The target is 14-3-3-like protein GF14 iota isoform X1 from Camelina sativa.

Target sequence: MSSSGSDKERETFVYMTKLSEQAERYDEMVETMKKVARVNSELTVEERNRLSVGYKNVIRARRASWKIMSSIKQNEECKGNESNVKHIKGYRQKVEDELANICQDILKPH

Starting binder sequence: QSISEYFIVLFFQLIKDLFSGIDIKFVIKLIKKIVPKYDSSPDVDKFIDKLENADTEEELEEVVEKFLKKQ

A model of the two together, with the target as the first chain:
Amino acid sequence: MSSSGSDKERETFVYMTKLSEQAERYDEMVETMKKVARVNSELTVEERNRLSVGYKNVIRARRASWKIMSSIKQNEECKGNESNVKHIKGYRQKVEDELANICQDILKPH
Amino acid sequence: QSISEYFIVLFFQLIKDLFSGIDIKFVIKLIKKIVPKYDSSPDVDKFIDKLENADTEEELEEVVEKFLKKQ
């Protein structure tokens, strides 16, 4: 089947997006779909849906991490382990910074 | 729906997902930090003011839904 170079390149990126989704590598899934957007100035409905799925998974993973850190923090607070609480706050802040960057990334031009 | 509107709607859908699992004050801080960079209209200013006055997740969701309906 003959197609233009940009169509073939886009098809490859779409396939790689499906692989990364199956491998649960959602950060790569989003980055690969952003490459699709750069190759083609307009995203198809399917391509927009794939990017949306990627962002949803990336956000959900960070929310899960945030919840885990908050649960661990509460447990260490009950034990009086103030040094550990400080470490957990720092790690949770790192997750929060990632969430902010991902959310900001959604609104950037694609 | 335009591409810009699609991603704005996606952004707020994801923000609403965060409400149920993360400190509401952090979520409000995110919206205040990000949204004005991409839309500086008076409607955004009113939206931010209403967000700051929200005390519960339900109030916050209502403020977001009203804002999205205006868009």

All structures and outcomes here are model predictions, and experiments might show different effects on binding.

## Trial 1

The binder replacements Q1->I, Y6->R, L10->A and F26->Y are together strongly disfavored by the calculation, which cannot place the variant reliably. In the starting design, Y6 lies against target R48 and S52, L10 against S52, Y55, K56 and I106, and F26 against E96 and L99, while Q1 has no steady contact. Shrinking L10 may leave a cavity, and R6 may repel target R48, but neither effect is isolated.

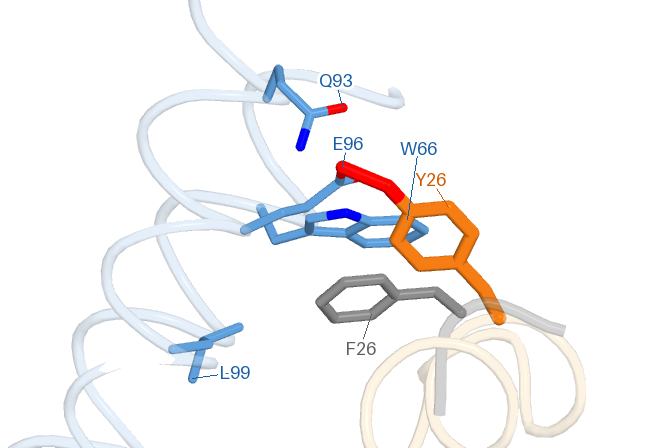
F26->Y near target W66, Q93, E96 and L99, with the old side chain gray, the new one orange and target residues blue. Only one of the repeated predictions is pictured each time, with dashes for its possible hydrogen bonds; the discussion ignores those that don't recur across predictions.

## Trial 2

The calculation strongly disfavors F11->R with S20->D, and no dependable binding mode emerges. F11, in the binder's first helix, rests on target C103 and L107, and the loop residue S20 hydrogen-bonds to target R63. Putting a charge on that nonpolar patch is a plausible cost, although the loop replacement may contribute.

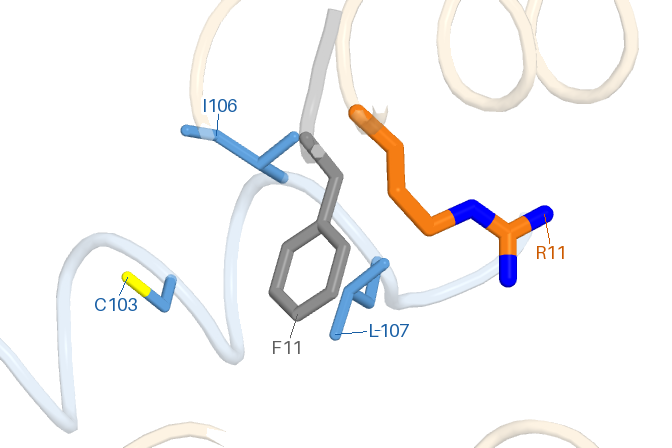
F11->R beside target C103, I106 and L107.

## Trial 3

On its own, F11->L is disfavored. Leucine keeps the contacts with target C103 and L107 and adds I106, so the contacts alone do not explain the result. The larger, flat phenylalanine ring may fill this nonpolar site better.

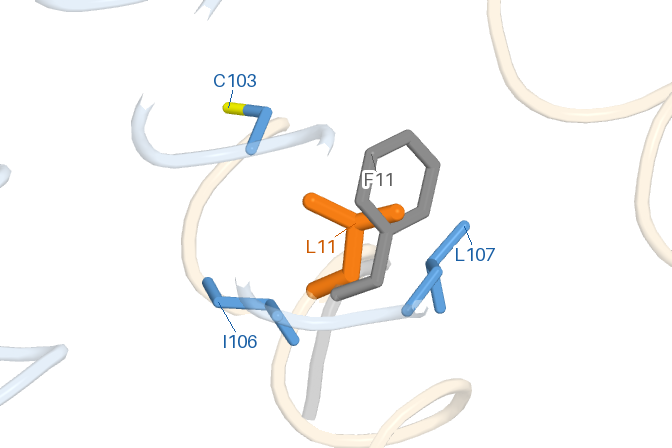
F11->L with target C103, I106 and L107.

## Trial 4

Y6->Q, I8->E, S20->E and G21->V form a strongly disfavored set, with no reliable position on the target. The set removes the Y6 ring, which covers target R48 and S52 and hydrogen-bonds to the R48 backbone, and puts a charge where I8 grazes target L107. It also alters the loop near target R63, where valine may not adopt the backbone shapes open to glycine. These possible costs cannot be separated.

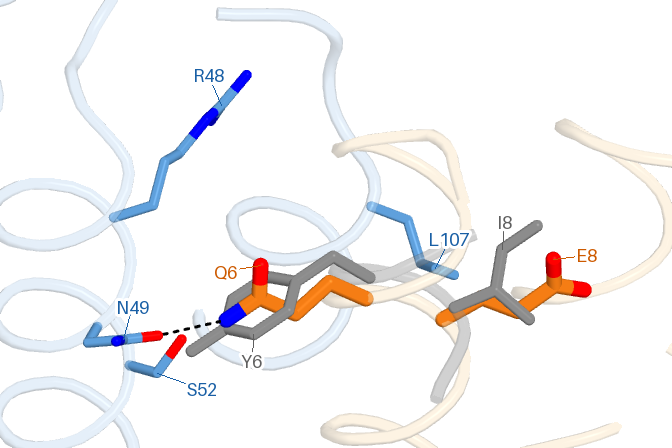
Y6->Q and I8->E with target R48, N49, S52 and L107.

## Trial 5

Combining L14->F, D17->K, I34->H and Y38->F is strongly disfavored and leaves the complex poorly defined. In the first helix, L14 sits against target Y55, K56 and I59, and D17 has a backbone hydrogen bond with R63. In the second, I34 touches target C103 and Q104, and Y38 touches L107 and K108. Crowding at position 14 and a positive charge near R63 are both possible causes.

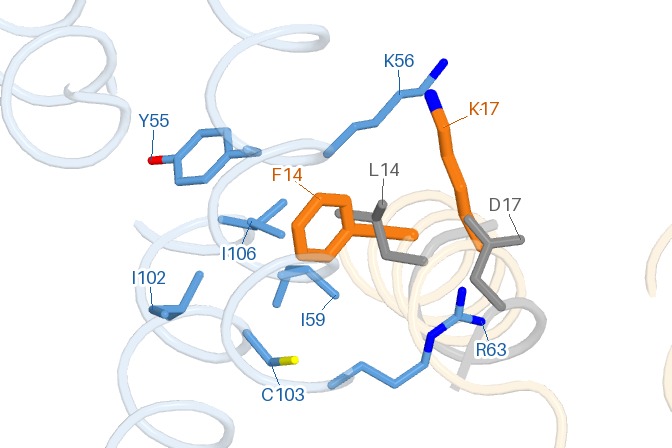
L14->F and D17->K, laid onto the earlier design's pose, with target Y55, K56, I59 and R63.

## Trial 6

L14->Y with F26->M is also strongly disfavored, and its placement is uncertain. For the second time, a ring replaces the leucine lying against target Y55, K56 and I59, which suggests the site is poorly shaped for aromatics. However, the loss of the F26 ring from target E96 and L99 could also be responsible.

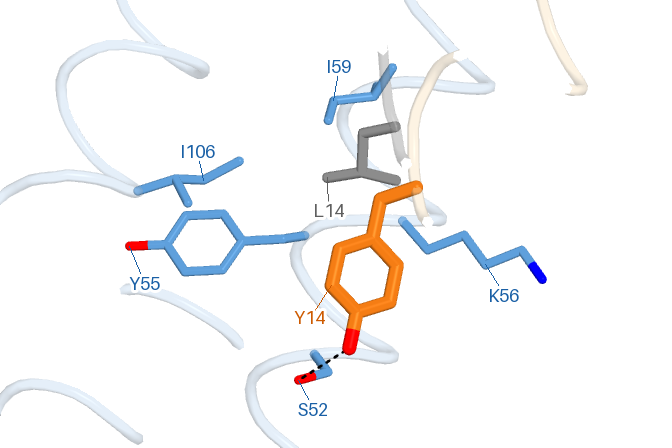
L14->Y among target S52, Y55, K56, I59 and I106.

## Trial 7

The calculation strongly disfavors Q1->S, D23->E, F26->N and Y38->E together, and finds no convincing complex. Both F26, over target E96 and L99, and Y38, over L107 and K108, give way to smaller polar residues, while the loop acid beside target W66 lengthens. Lost nonpolar packing along the second helix is a reasonable explanation, though not one tested separately.

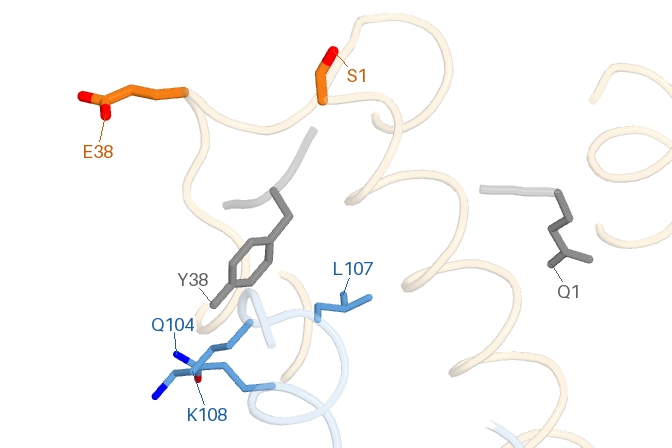
Y38->E and Q1->S, laid onto the earlier design's pose, with target Q104, L107 and K108.

## Trial 8

The single replacement D23->L is strongly disfavored, leaving the binder without a reliable placement. D23 lies against target W66, which might seem a good partner for leucine, so the contact does not account for the outcome. Aspartate may instead help shape the loop and the start of the second helix.

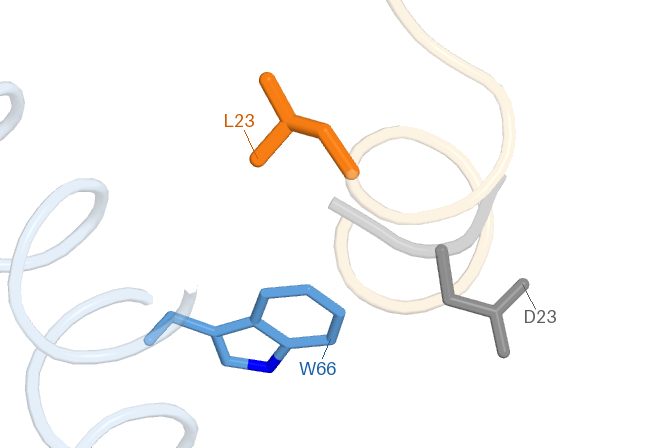
D23->L, laid onto the earlier design's pose, beside target W66.

## Trial 9

D17->E is strongly favored by the calculation and becomes the running best. D17 has only a backbone hydrogen bond with target R63, whereas E17 forms a salt bridge with target R60. The extra methylene group probably lets the same negative charge reach this basic part of the target.

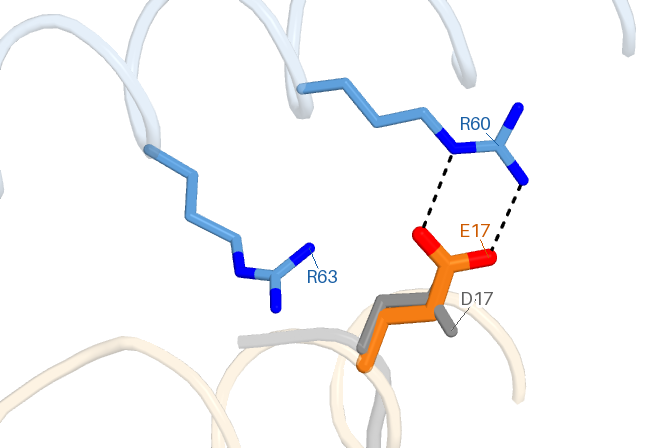
D17->E with target R60 and R63.

## Trial 10

Y6->F with F7->L is favored, and both join E17 in the running best. F6 stays against target R48 but gives up the tyrosine's contact with S52 and its hydrogen bond to N49 in the preceding design. L7 keeps target I106 while losing L51 and H110, and binder L10 no longer packs against target K56. These losses do not explain the improvement, and neither replacement can be credited alone.

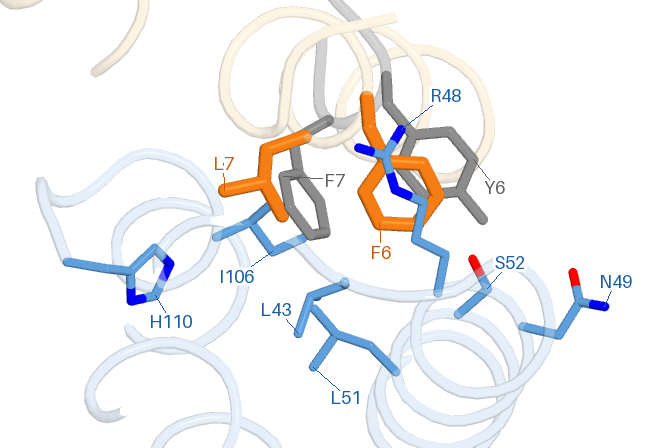
Y6->F and F7->L with target L43, R48, N49, L51, S52, I106 and H110.

## Trial 11

The calculation favors Q13->L, L14->M, K33->T and V35->L, and all four are carried forward. M14 keeps the leucine's contacts with target Y55 and K56 and also reaches I59 and I106, while L13, T33 and L35 make no steady target contact. Nearby, binder I8 gains target L107 and binder L10 gains L51 and I106, though L7 loses I106 and L18 loses R63. A flexible, unbranched methionine may fit better than leucine or the rings tried earlier, but its contribution is not isolated.

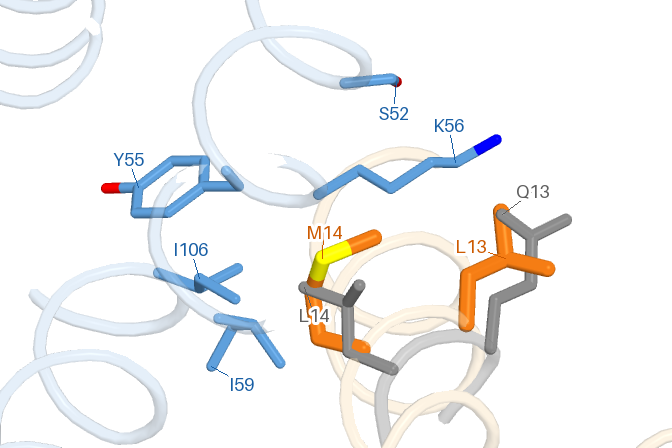
L14->M and Q13->L with target S52, Y55, K56, I59 and I106.

## Trial 12

E17->K alone is strongly disfavored, and the predicted complex becomes unreliable. In the running best, E17 lies against target K56 and R60 and forms salt bridges with R60 and R63. Lysine cannot make those bridges and is probably repelled by these basic residues, which supports the importance of negative charge here.

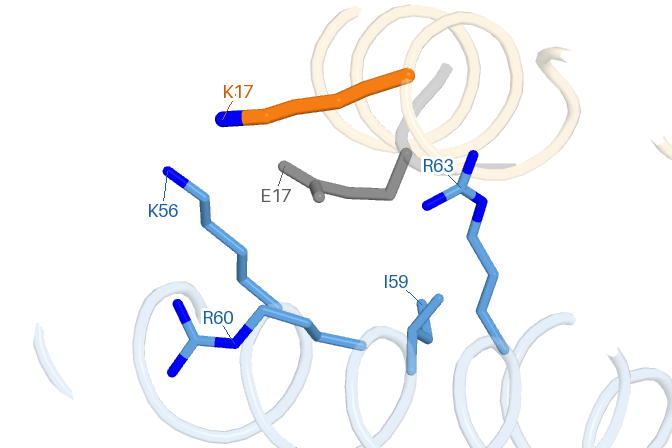
E17->K with target K56, I59, R60 and R63.

## Trial 13

Taken together, I3->D, G21->A, F26->R and L30->M are disfavored. D3 remains against target L43 and forms a salt bridge with R48, but sits close to the like charge of E42. R26 trades packing on target E96 and L99 for a salt bridge with D97, A21 engages W66, and M30 extends from A100 to C103 and Q104. Binder E17 meanwhile loses its packing against target K56 and R60. The new contacts apparently fail to offset the repulsion and lost packing.

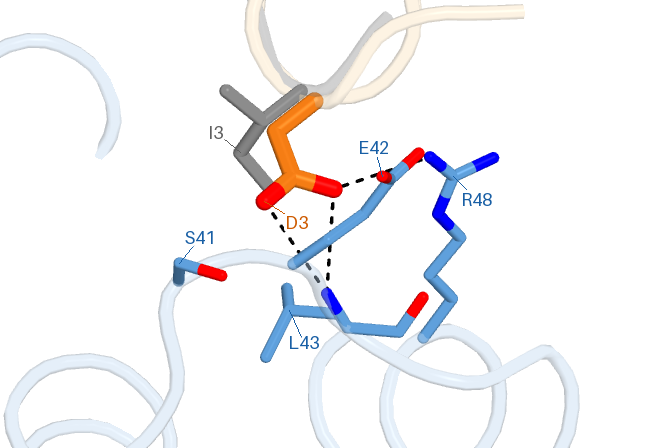
I3->D with target S41, E42, L43 and R48.

## Trial 14

E17->A, F26->Y, I34->L and K37->N are strongly disfavored as a group. The binder shifts to a different pose in which none of these positions holds a steady target contact. The E17 salt bridges disappear, along with F26 packing on target E96 and L99, I34 packing on C103 and Q104, and the K37 hydrogen bond to Q104. Given trials 9 and 12, loss of the glutamate is a likely contributor.

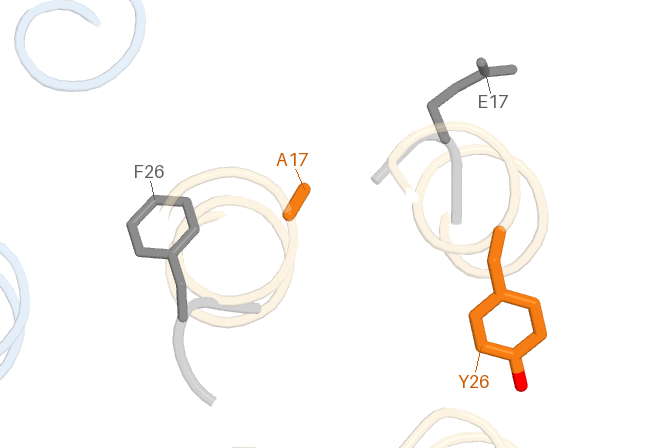
E17->A and F26->Y, with the old binder laid onto the new pose and no target residue close enough to draw.

## Trial 15

The calculation strongly disfavors D23->A with K66->D and gives no trustworthy arrangement of the two chains. D23 normally touches target W66, whereas binder K66, in the fourth helix, has no steady target contact. Any cost of the charge reversal would presumably be indirect, perhaps through the binder's fold.

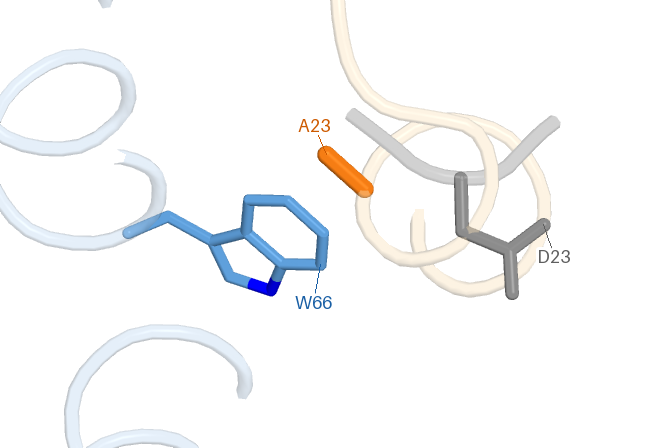
D23->A, laid onto the earlier design's pose, beside target W66.

## Trial 16

Pairing D23->A with Y38->F is disfavored, though less severely. A23 only brushes target W66, and F38 keeps L107 but loses the tyrosine's contacts with Q104 and K108, while binder F6 gains target L51. The hydroxyl may suit this partly polar edge of the site. Because a complex persists with A23, K66->D probably contributes to the larger setback in trial 15.

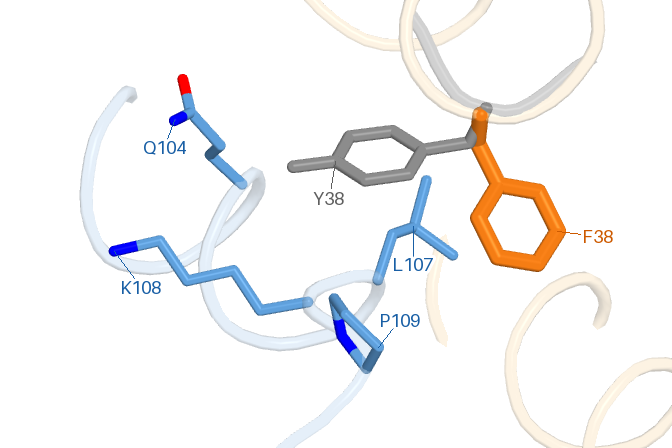
Y38->F with target Q104, L107, K108 and P109.

## Trial 17

The calculation is essentially indifferent to I22->V, so the running best keeps isoleucine. The shorter valine stays against target W66 but loses R63, suggesting that this loop residue's contact with R63 adds little.

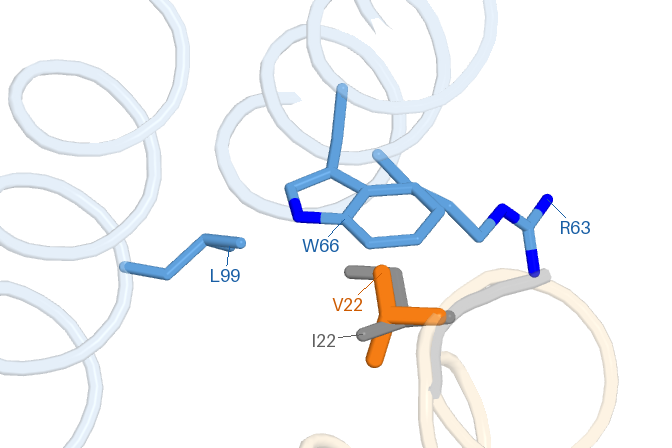
I22->V with target R63, W66 and L99.

## Overall best design

The design from trial 11 is the overall best, carrying Y6->F, F7->L, Q13->L, L14->M, D17->E, K33->T and V35->L. It is strongly favored over the start, and its interface is predicted with confidence.

Final binder sequence: QSISEFLIVLFFLMIKELFSGIDIKFVIKLIKTILPKYDSSPDVDKFIDKLENADTEEELEEVVEKFLKKQ

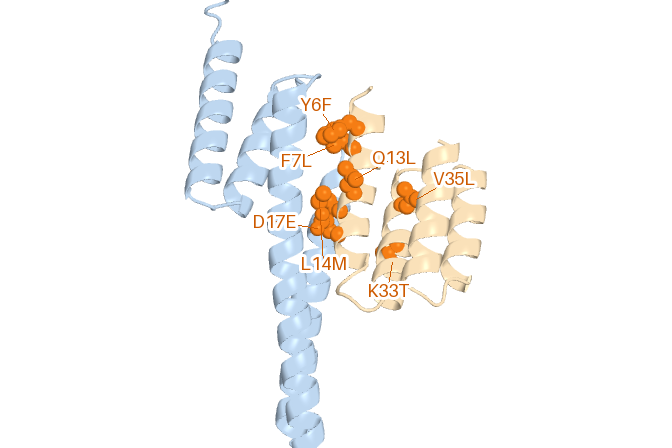
The whole final complex, with the target pale blue, the binder pale orange and side chains that differ from the start as orange spheres.

## What the predictions favor

The clearest preference is for glutamate at binder position 17, long enough to pair with target R60 and R63. The predictions also favor a nonpolar face on the first helix, with L10, F11, M14 and L18 covering target L51, Y55, I59, L99, C103, I106 and L107, and F6 lying against R48. Phenylalanine is preferred to leucine at position 11, while the support for methionine at 14 comes only from a combined trial.

In the binder's loop, the predictions favor aspartate at position 23 and accept isoleucine or valine at 22, both beside target W66. The second helix retains nonpolar F26, L30 and I34 and aromatic Y38 along the target stretch from E96 to K108, with K37 hydrogen-bonded to Q104, although none of these is tested alone.

The replacements most clearly worth avoiding are lysine at position 17 and leucine at 23 or 11. Rings at 14, alanine at 10 or 17, and charged or polar residues at 3, 11, 26 or 38 occur only in disfavored combinations, so they warrant caution on weaker evidence.